User: How can a helical minibinder grip a site that mixes greasy side chains with charged groups and exposed backbone? The target is the archaeal large ribosomal subunit protein eL30.

Target sequence: MVPKKRSQSAMSSIDTSRKKIKEFDIDTNIKVAYKTGKIIYGKKQVLKELRQNPFKMLIIANNCPKELENQLNYYNSLMKNKLFIYKYKGSSWDLGLACAKPYMISVIGVIDSGDSDLLSLRAN

Starting binder: SIEEVEDLSRKILLFIEMFPKHLAEEIKNNPGITEEEIDERFEKTEDSLREMFYVLKQKVFDVLNQ

The predicted pose of the binder on its target:
Amino acid sequence: MVPKKRSQSAMSSIDTSRKKIKEFDIDTNIKVAYKTGKIIYGKKQVLKELRQNPFKMLIIANNCPKELENQLNYYNSLMKNKLFIYKYKGSSWDLGLACAKPYMISVIGVIDSGDSDLLSLRAN
Amino acid sequence: SIEEVEDLSRKILLFIEMFPKHLAEEIKNNPGITEEEIDERFEKTEDSLREMFYVLKQKVFDVLNQ
């Protein structure tokens, strides 16, 4: 069907894909966000700030405790579900590493995405 | 799998390597830091490492039971 086209154009596609992957890599965008924007880390600080809700979005680890996820959804329901909550594919230690922290992080709050493309994860 | 064991082991080593740098930065940026706050920083990383070691042990058992 297109085996030769795939083989011969694979290097061009790979170059484009590598640029695309770097631009859409959530770990890289989290790094850009904490360097150029403002992120709040951990359930205590996020829950504390939710009363005033300064967040553009939340990111929760795949293994975020169900109780915490339920609390976040409850707060969101009080805000008529206007807060976007993204479920990160990695565990809390992967999210901690992405934030350059030497501990597990179950949730982060994005107050200012800075130069990152994190807000593109929001479907309008 | 052996790859999962190696991957988690590397993440554990990263946490251990990162912690003293992280603590030093927090002390530098917060000269009023208390002993209680320092204990909290140790406890967060200790709890994380304990969880990671528990999971690592389960992954090793999975490899042995193949």
């Amino acid at each position: 069907m297109v085996p030769k086209k795939r083989s011969q154009s694979a290097m061009s596609s790979i170059d484009t894909s590598r640029k695309k992957i770097k631009e859409f890599d959530i770990d890289t965008n989290i790094k850009v966000a904490y360097k150029t924007g403002k992120i709040i880390y951990g359930k205590k600080q996020v829950l504390k700030e939710l009363r005033q809700n300064p967040f553009k979005m939340l990111i929760i680890a795949n293994n975020c405790p169900k109780e915490l996820e339920n609390q976040l959804n409850y707060y969101n329901s009080l805000m008529k579900n206007k807060l976007f909550i993204y479920k990160y594919k990695g565990s809390s230690w992967d999210l901690g590493l992405a934030c350059a922290k030497p501990y597990m992080i179950s949730v982060i709050g994005v107050i200012d995405s800075g130069d990152s493309d994190l807000l593109s994860l929001r479907a309008n | 799998s052996i790859e999962e064991v190696e991957d988690l082991s590397r993440k554990i080593l990263l946490f251990i390597e990162m912690f003293p740098k992280h603590l030093a930065e927090e002390i530098k940026n917060n000269p009023g830091i208390t002993e209680e706050e320092i204990d909290e920083r140790f406890e967060k990383t200790e709890d994380s490492l304990r969880e990671m070691f528990y999971v690592l042990k389960q992954k090793v058992f999975d490899v042995l039971n193949q």

Expert: It has to cover the nonpolar surface without leaving polar groups stranded. The target presents Trp93, Asp94 and Leu97 on a helix, followed by a loop of Ala100, Lys101, Pro102, Tyr103 and Met104, and the binder meets them with two helices. All structures and outcomes here come from computational prediction, with no binding measured.

User: Taking the starting binder as the parent, is the L8Q+F19Y mutant worse at binding?

Expert: Yes, it is predicted to be far worse. In the parent's first helix, Leu8 rests against the target's Trp93 and Phe19 against its Pro102. The mutant has no reliable placement on the target. Both substitutions add polarity at nonpolar contacts, a plausible cost, though their effects can't be separated.

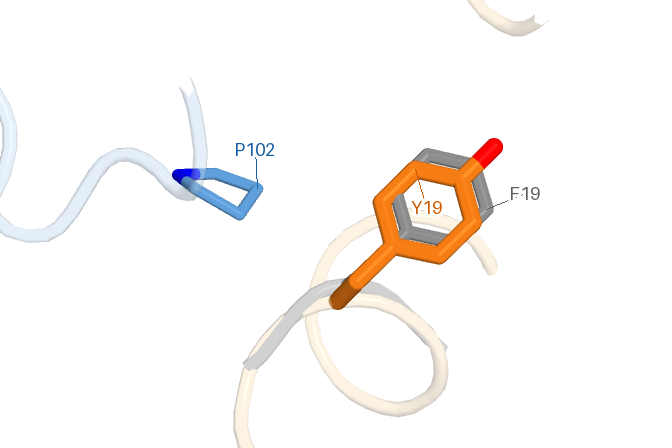
F19Y near the target's Pro102, with the mutant overlaid on the parent's pose, the old side chain gray, the new one orange and target residues blue. Dashes in these pictures mark polar contacts in a single prediction; a bond that most other predictions lack is treated as absent in the text.

User: What happens to binding if we go with F15N?

Expert: Predicted binding gets much weaker. Phe15, on the first helix, spans the target's Trp93, Leu97, Pro102 and Tyr103. With asparagine, no convincing complex forms. A small amide probably cannot replace a ring that bridges the target's helix and loop.

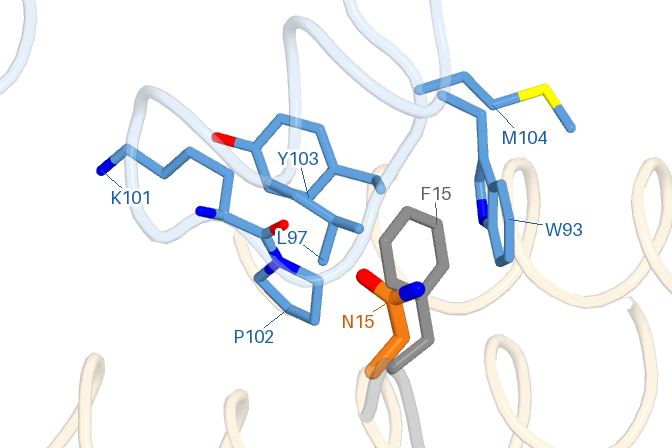
F15N among the target's Trp93, Leu97, Pro102 and Tyr103.

User: Is binding better after T45D, or not?

Expert: It's predicted to be much worse. Thr45, on the second helix, hydrogen bonds to the backbone of the target's Pro102, and the mutant's position is uncertain. Proline's backbone offers only an acceptor, so the likely problem is that charged aspartate has no hydrogen to donate.

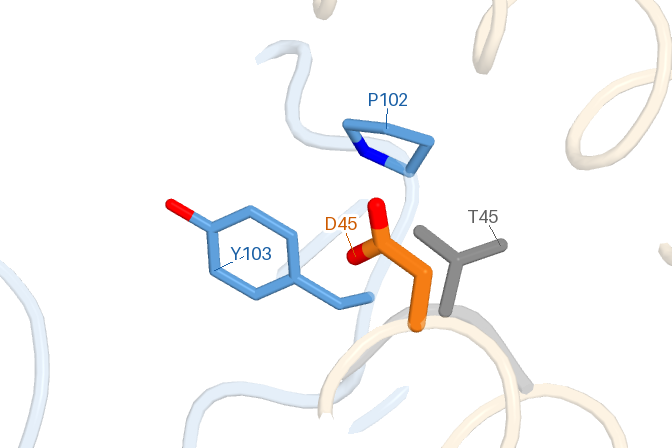
T45D beside the target's Pro102 and Tyr103, overlaid on the parent's pose.

User: Does K44L+E51F bind worse than the parent?

Expert: Yes, far worse in the prediction. On the second helix, Lys44 lies against the target's Tyr103 and Glu51 against its Met104. Hydrophobic replacements look reasonable for such partners, yet no dependable binding arrangement emerges. The contacts don't explain why.

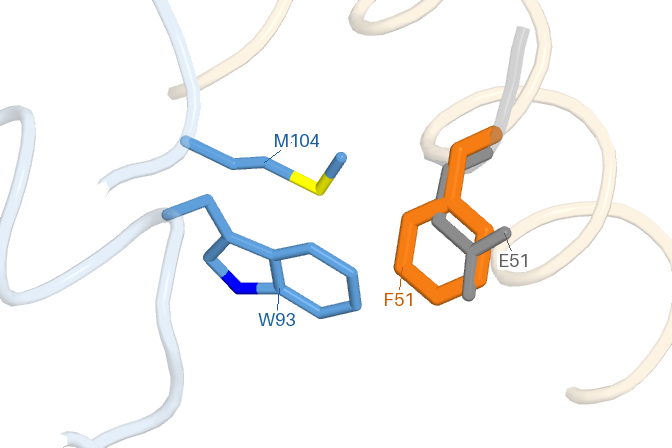
E51F near the target's Trp93 and Met104, overlaid on the parent's pose.

User: What does K11F+F15Q do to binding?

Expert: Modelled binding drops sharply. Lys11, on the first helix, forms a salt bridge with the target's Asp94 and touches its Leu97. This mutant gives up that charge along with the central Phe15 ring, and finds no clear seat. Either loss could be responsible.

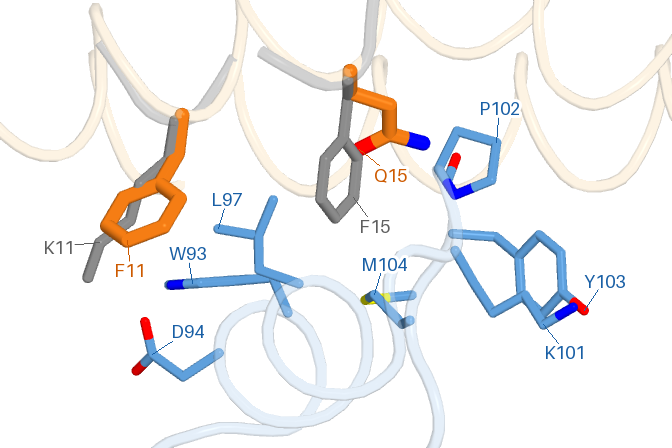
K11F+F15Q with target residues including Trp93, Asp94, Leu97 and Pro102, overlaid on the parent's pose.

User: Is binding better after K44I alone?

Expert: No, it's expected to be far worse. Lys44's contact with the target's Tyr103 gives way to an unresolved pose. Isoleucine is shorter and branches near the backbone, so it may be unable to lie along the ring as a flexible chain can.

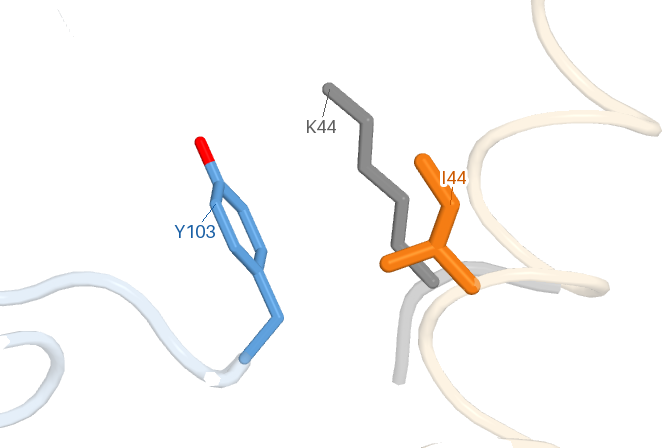
K44I beside the target's Tyr103, overlaid on the parent's pose.

User: Is the F19I mutant a worse binder?

Expert: Yes, by a wide predicted margin. The parent's Phe19 meets the target's Pro102, whereas the mutant can't be placed with confidence. Proline stacks well on aromatic faces, and greasiness alone seems insufficient here.

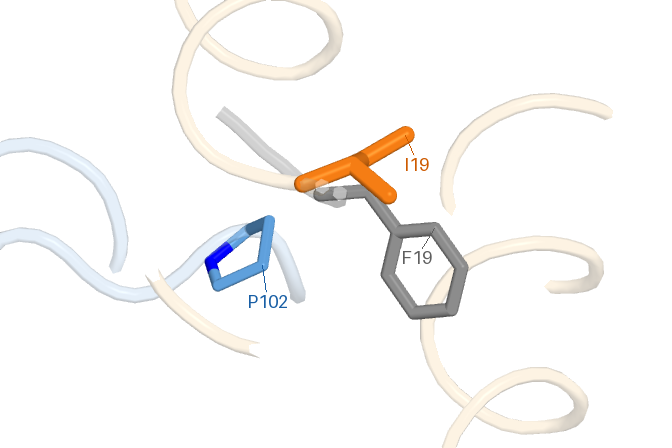
F19I next to the target's Pro102.

User: What happens with T45Y+V55W?

Expert: Binding is computed to weaken greatly. Thr45 supplies the hydrogen bond to the target's Pro102, while Val55, further along the second helix, touches its Trp93. With large rings at both positions, no trustworthy pose remains. Crowding is a reasonable guess, at either site or both.

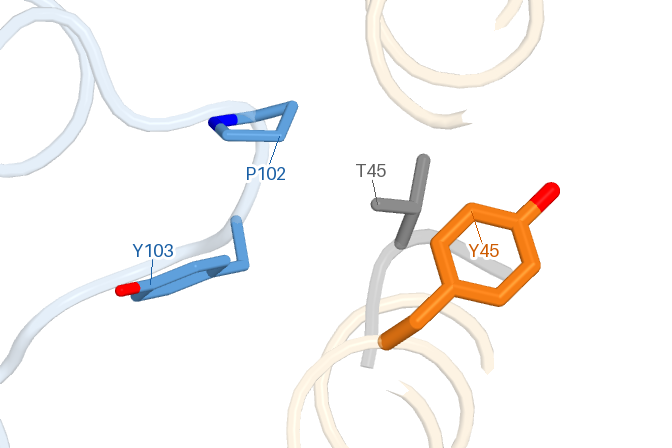
T45Y beside the target's Pro102 and Tyr103.

User: Is binding better after L14I+M52Y, or not?

Expert: The prediction is much worse. Leu14, on the first helix, contacts the target's Leu97, and Met52, on the second, contacts its Trp93. The mutant's docking is poorly defined. Isoleucine moves a branch point and tyrosine replaces a pliable chain with a rigid ring, so either might spoil the fit.

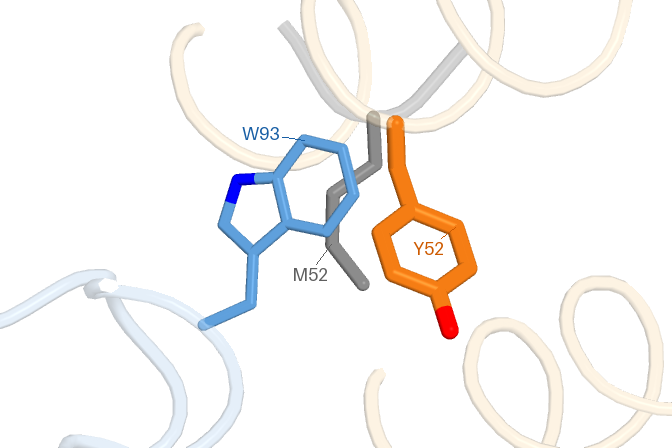
M52Y next to the target's Trp93.

User: Is the H22F mutant worse than the parent?

Expert: No, it is predicted to bind better. His22, on the first helix, touches only the target's Pro102, while Phe22 also reaches Lys101 and Tyr103. The less polar ring probably covers this loop more effectively. This mutant becomes the parent.

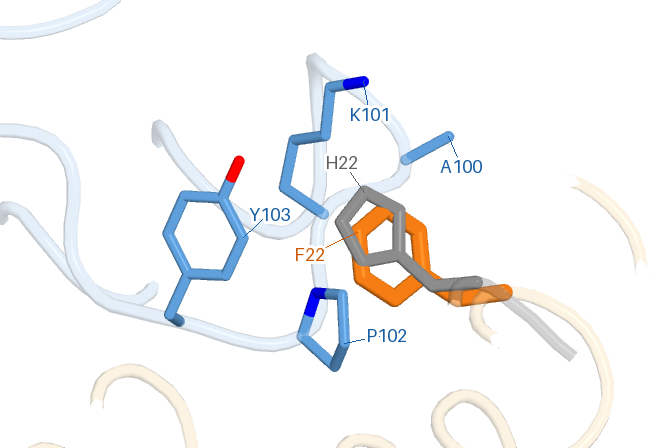
H22F against the target's Ala100, Lys101, Pro102 and Tyr103.

User: What happens to binding if we add K44D+E51D?

Expert: It gets far weaker in the model. In this parent, Lys44 touches the target's Tyr103, and Glu51 touches both Trp93 and Met104. The mutant has no credible bound arrangement. Aspartates likely offer too little hydrocarbon for these partners while bringing charge close to them.

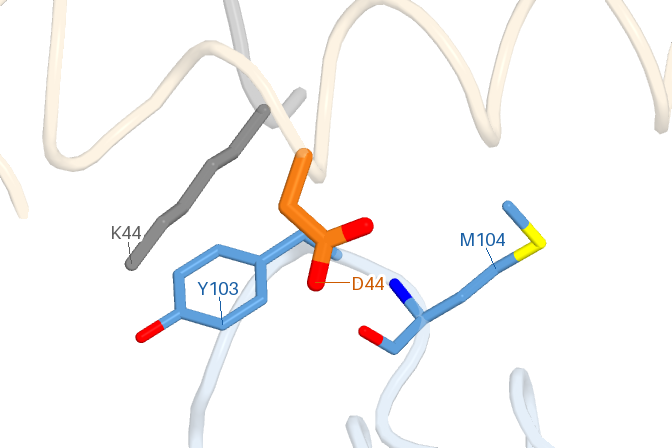
K44D near the target's Tyr103 and Met104, overlaid on the parent's pose.

User: Is binding better after F22Y+S48M?

Expert: Not better; it's predicted to be about the same. Tyr22 keeps the target's Pro102 and Tyr103 but loses Lys101. On the second helix, Ser48 touches the target's Tyr103 and Met104 and hydrogen bonds to the Met104 backbone. Met48 gives up that bond, keeps the packing and adds Trp93 and Pro102, while the binder's Phe15 loses Tyr103. Gains and losses may cancel, and the parent stays.

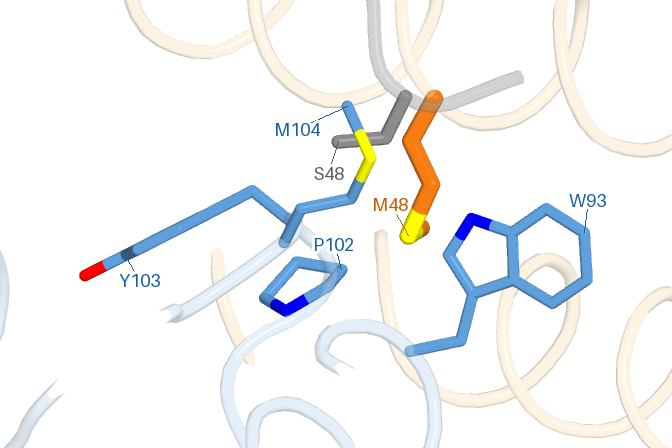
S48M among the target's Trp93, Pro102, Tyr103 and Met104.

User: Is K44M+E51Y worse at binding?

Expert: No, predicted binding improves. The partners are unchanged: Met44 lies on the target's Tyr103, and Tyr51 on its Trp93 and Met104. Methionine is unbranched like lysine but uncharged, and tyrosine offers a broad face, so the gain may lie in better-matched contacts. Neither can be credited alone. The similar K44L+E51F fared badly, though on a parent that still had His22. Both substitutions join Phe22 in the new parent.

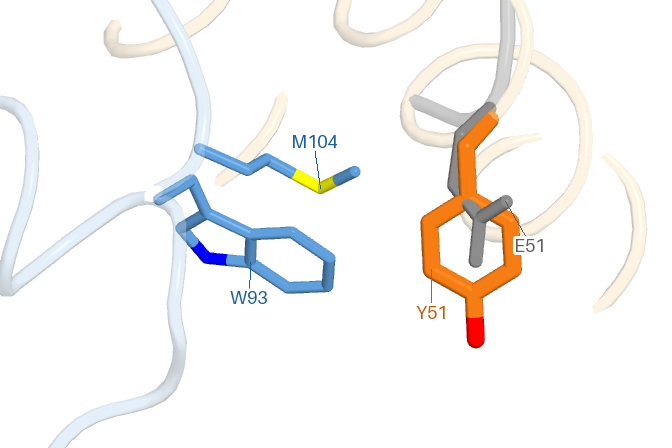
E51Y against the target's Trp93 and Met104.

User: What does K11E do to binding?

Expert: It is predicted to weaken it severely. Lys11's salt bridge to the target's Asp94 and its contact with Leu97 disappear. Glu11 finds no lasting partner, and the binder sits differently. Losing the charge pair is the likely cause, perhaps compounded by repulsion between acids.

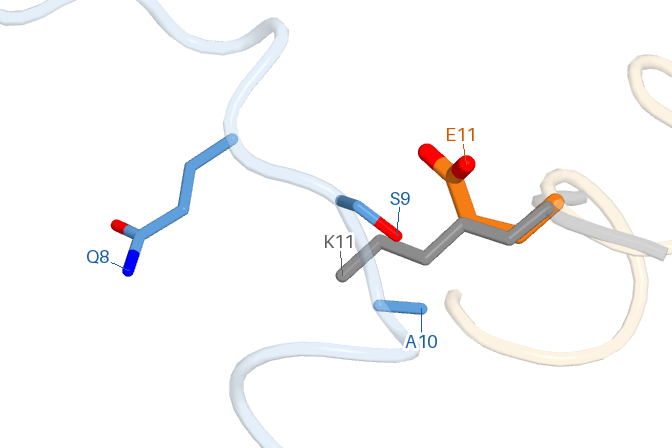
K11E with the target's Gln8, Ser9 and Ala10, the parent overlaid on the mutant's pose.

User: Is binding better after K11V+D62E, or not?

Expert: It's computed to be far worse. Val11 makes neither of lysine's contacts, and position 62, on the second helix, has no stable target contact before or after. The binder shifts: its Leu8 and Phe15 leave the target's Trp93, and its Leu14 leaves Leu97. Its Phe19 now touches the target's Tyr103, its Glu26 hydrogen bonds to that tyrosine, and its Glu37 meets the target's Gln45, evidently without compensating. The missing lysine is the likelier cause, though it isn't isolated here.

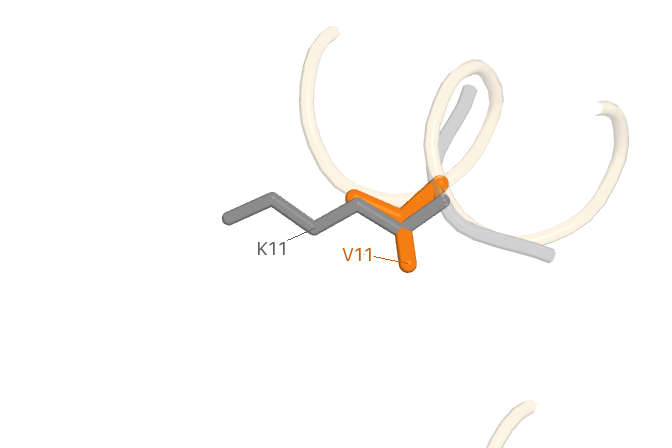
K11V, with the parent overlaid on the mutant's pose and no target residue close enough to draw.

User: Is the K11L mutant worse than the parent?

Expert: Yes, far worse as modelled. Leucine might in principle keep Lys11's contact with the target's Leu97, but it holds on to nothing consistently, and the binder adopts another pose. Since a neutral replacement also fares badly, the salt bridge to Asp94 probably helps set the binder's position.

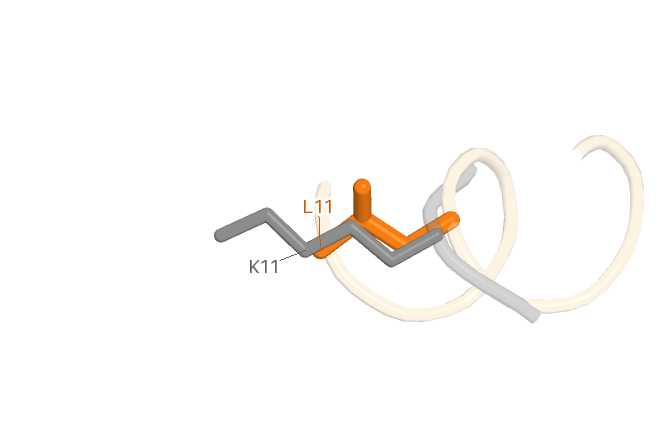
K11L, with the parent overlaid on the mutant's pose and no target residue within drawing range.

User: Which design comes out best, and what does this target want?

Expert: The best carries H22F+K44M+E51Y. It has a confidently modelled interface and is predicted to bind far better than the starting binder.

Final binder: SIEEVEDLSRKILLFIEMFPKFLAEEIKNNPGITEEEIDERFEMTEDSLRYMFYVLKQKVFDVLNQ

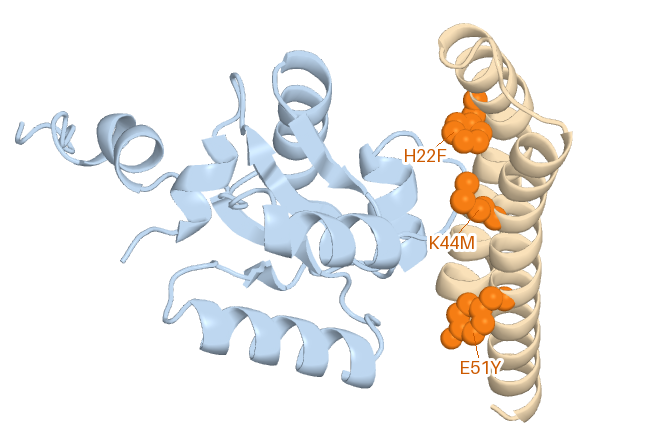
The final complex, with the target pale blue, the binder pale orange and the side chains changed from the start as orange spheres.

The predictions favor a largely nonpolar surface held by a few polar links. On the binder's first helix, they favor Lys11 pairing with the target's Asp94, Phe15 bridging its helix and loop, and Phe19 and Phe22 over its Pro102. The binder's Leu8, Leu14 and Met18 complete that face, although none is tested alone.

On the second helix, they favor Thr45 as a small donor to the target's Pro102 backbone, and the combination of flexible Met44 on Tyr103 with aromatic Tyr51 on Trp93 and Met104. The binder's Met52 and Val55 also cover Trp93. Ser48 bonds to the target's backbone, but methionine is tolerated there alongside Tyr22.

The predictions argue against removing the positive charge at binder position 11, putting a small polar group at 15, isoleucine at 19 or 44, or aspartate at 45. Paired aspartates at 44 and 51 and paired bulky rings at 45 and 55 are also disfavored. Added hydrophobicity appears to help only where the shape fits and the key polar links survive.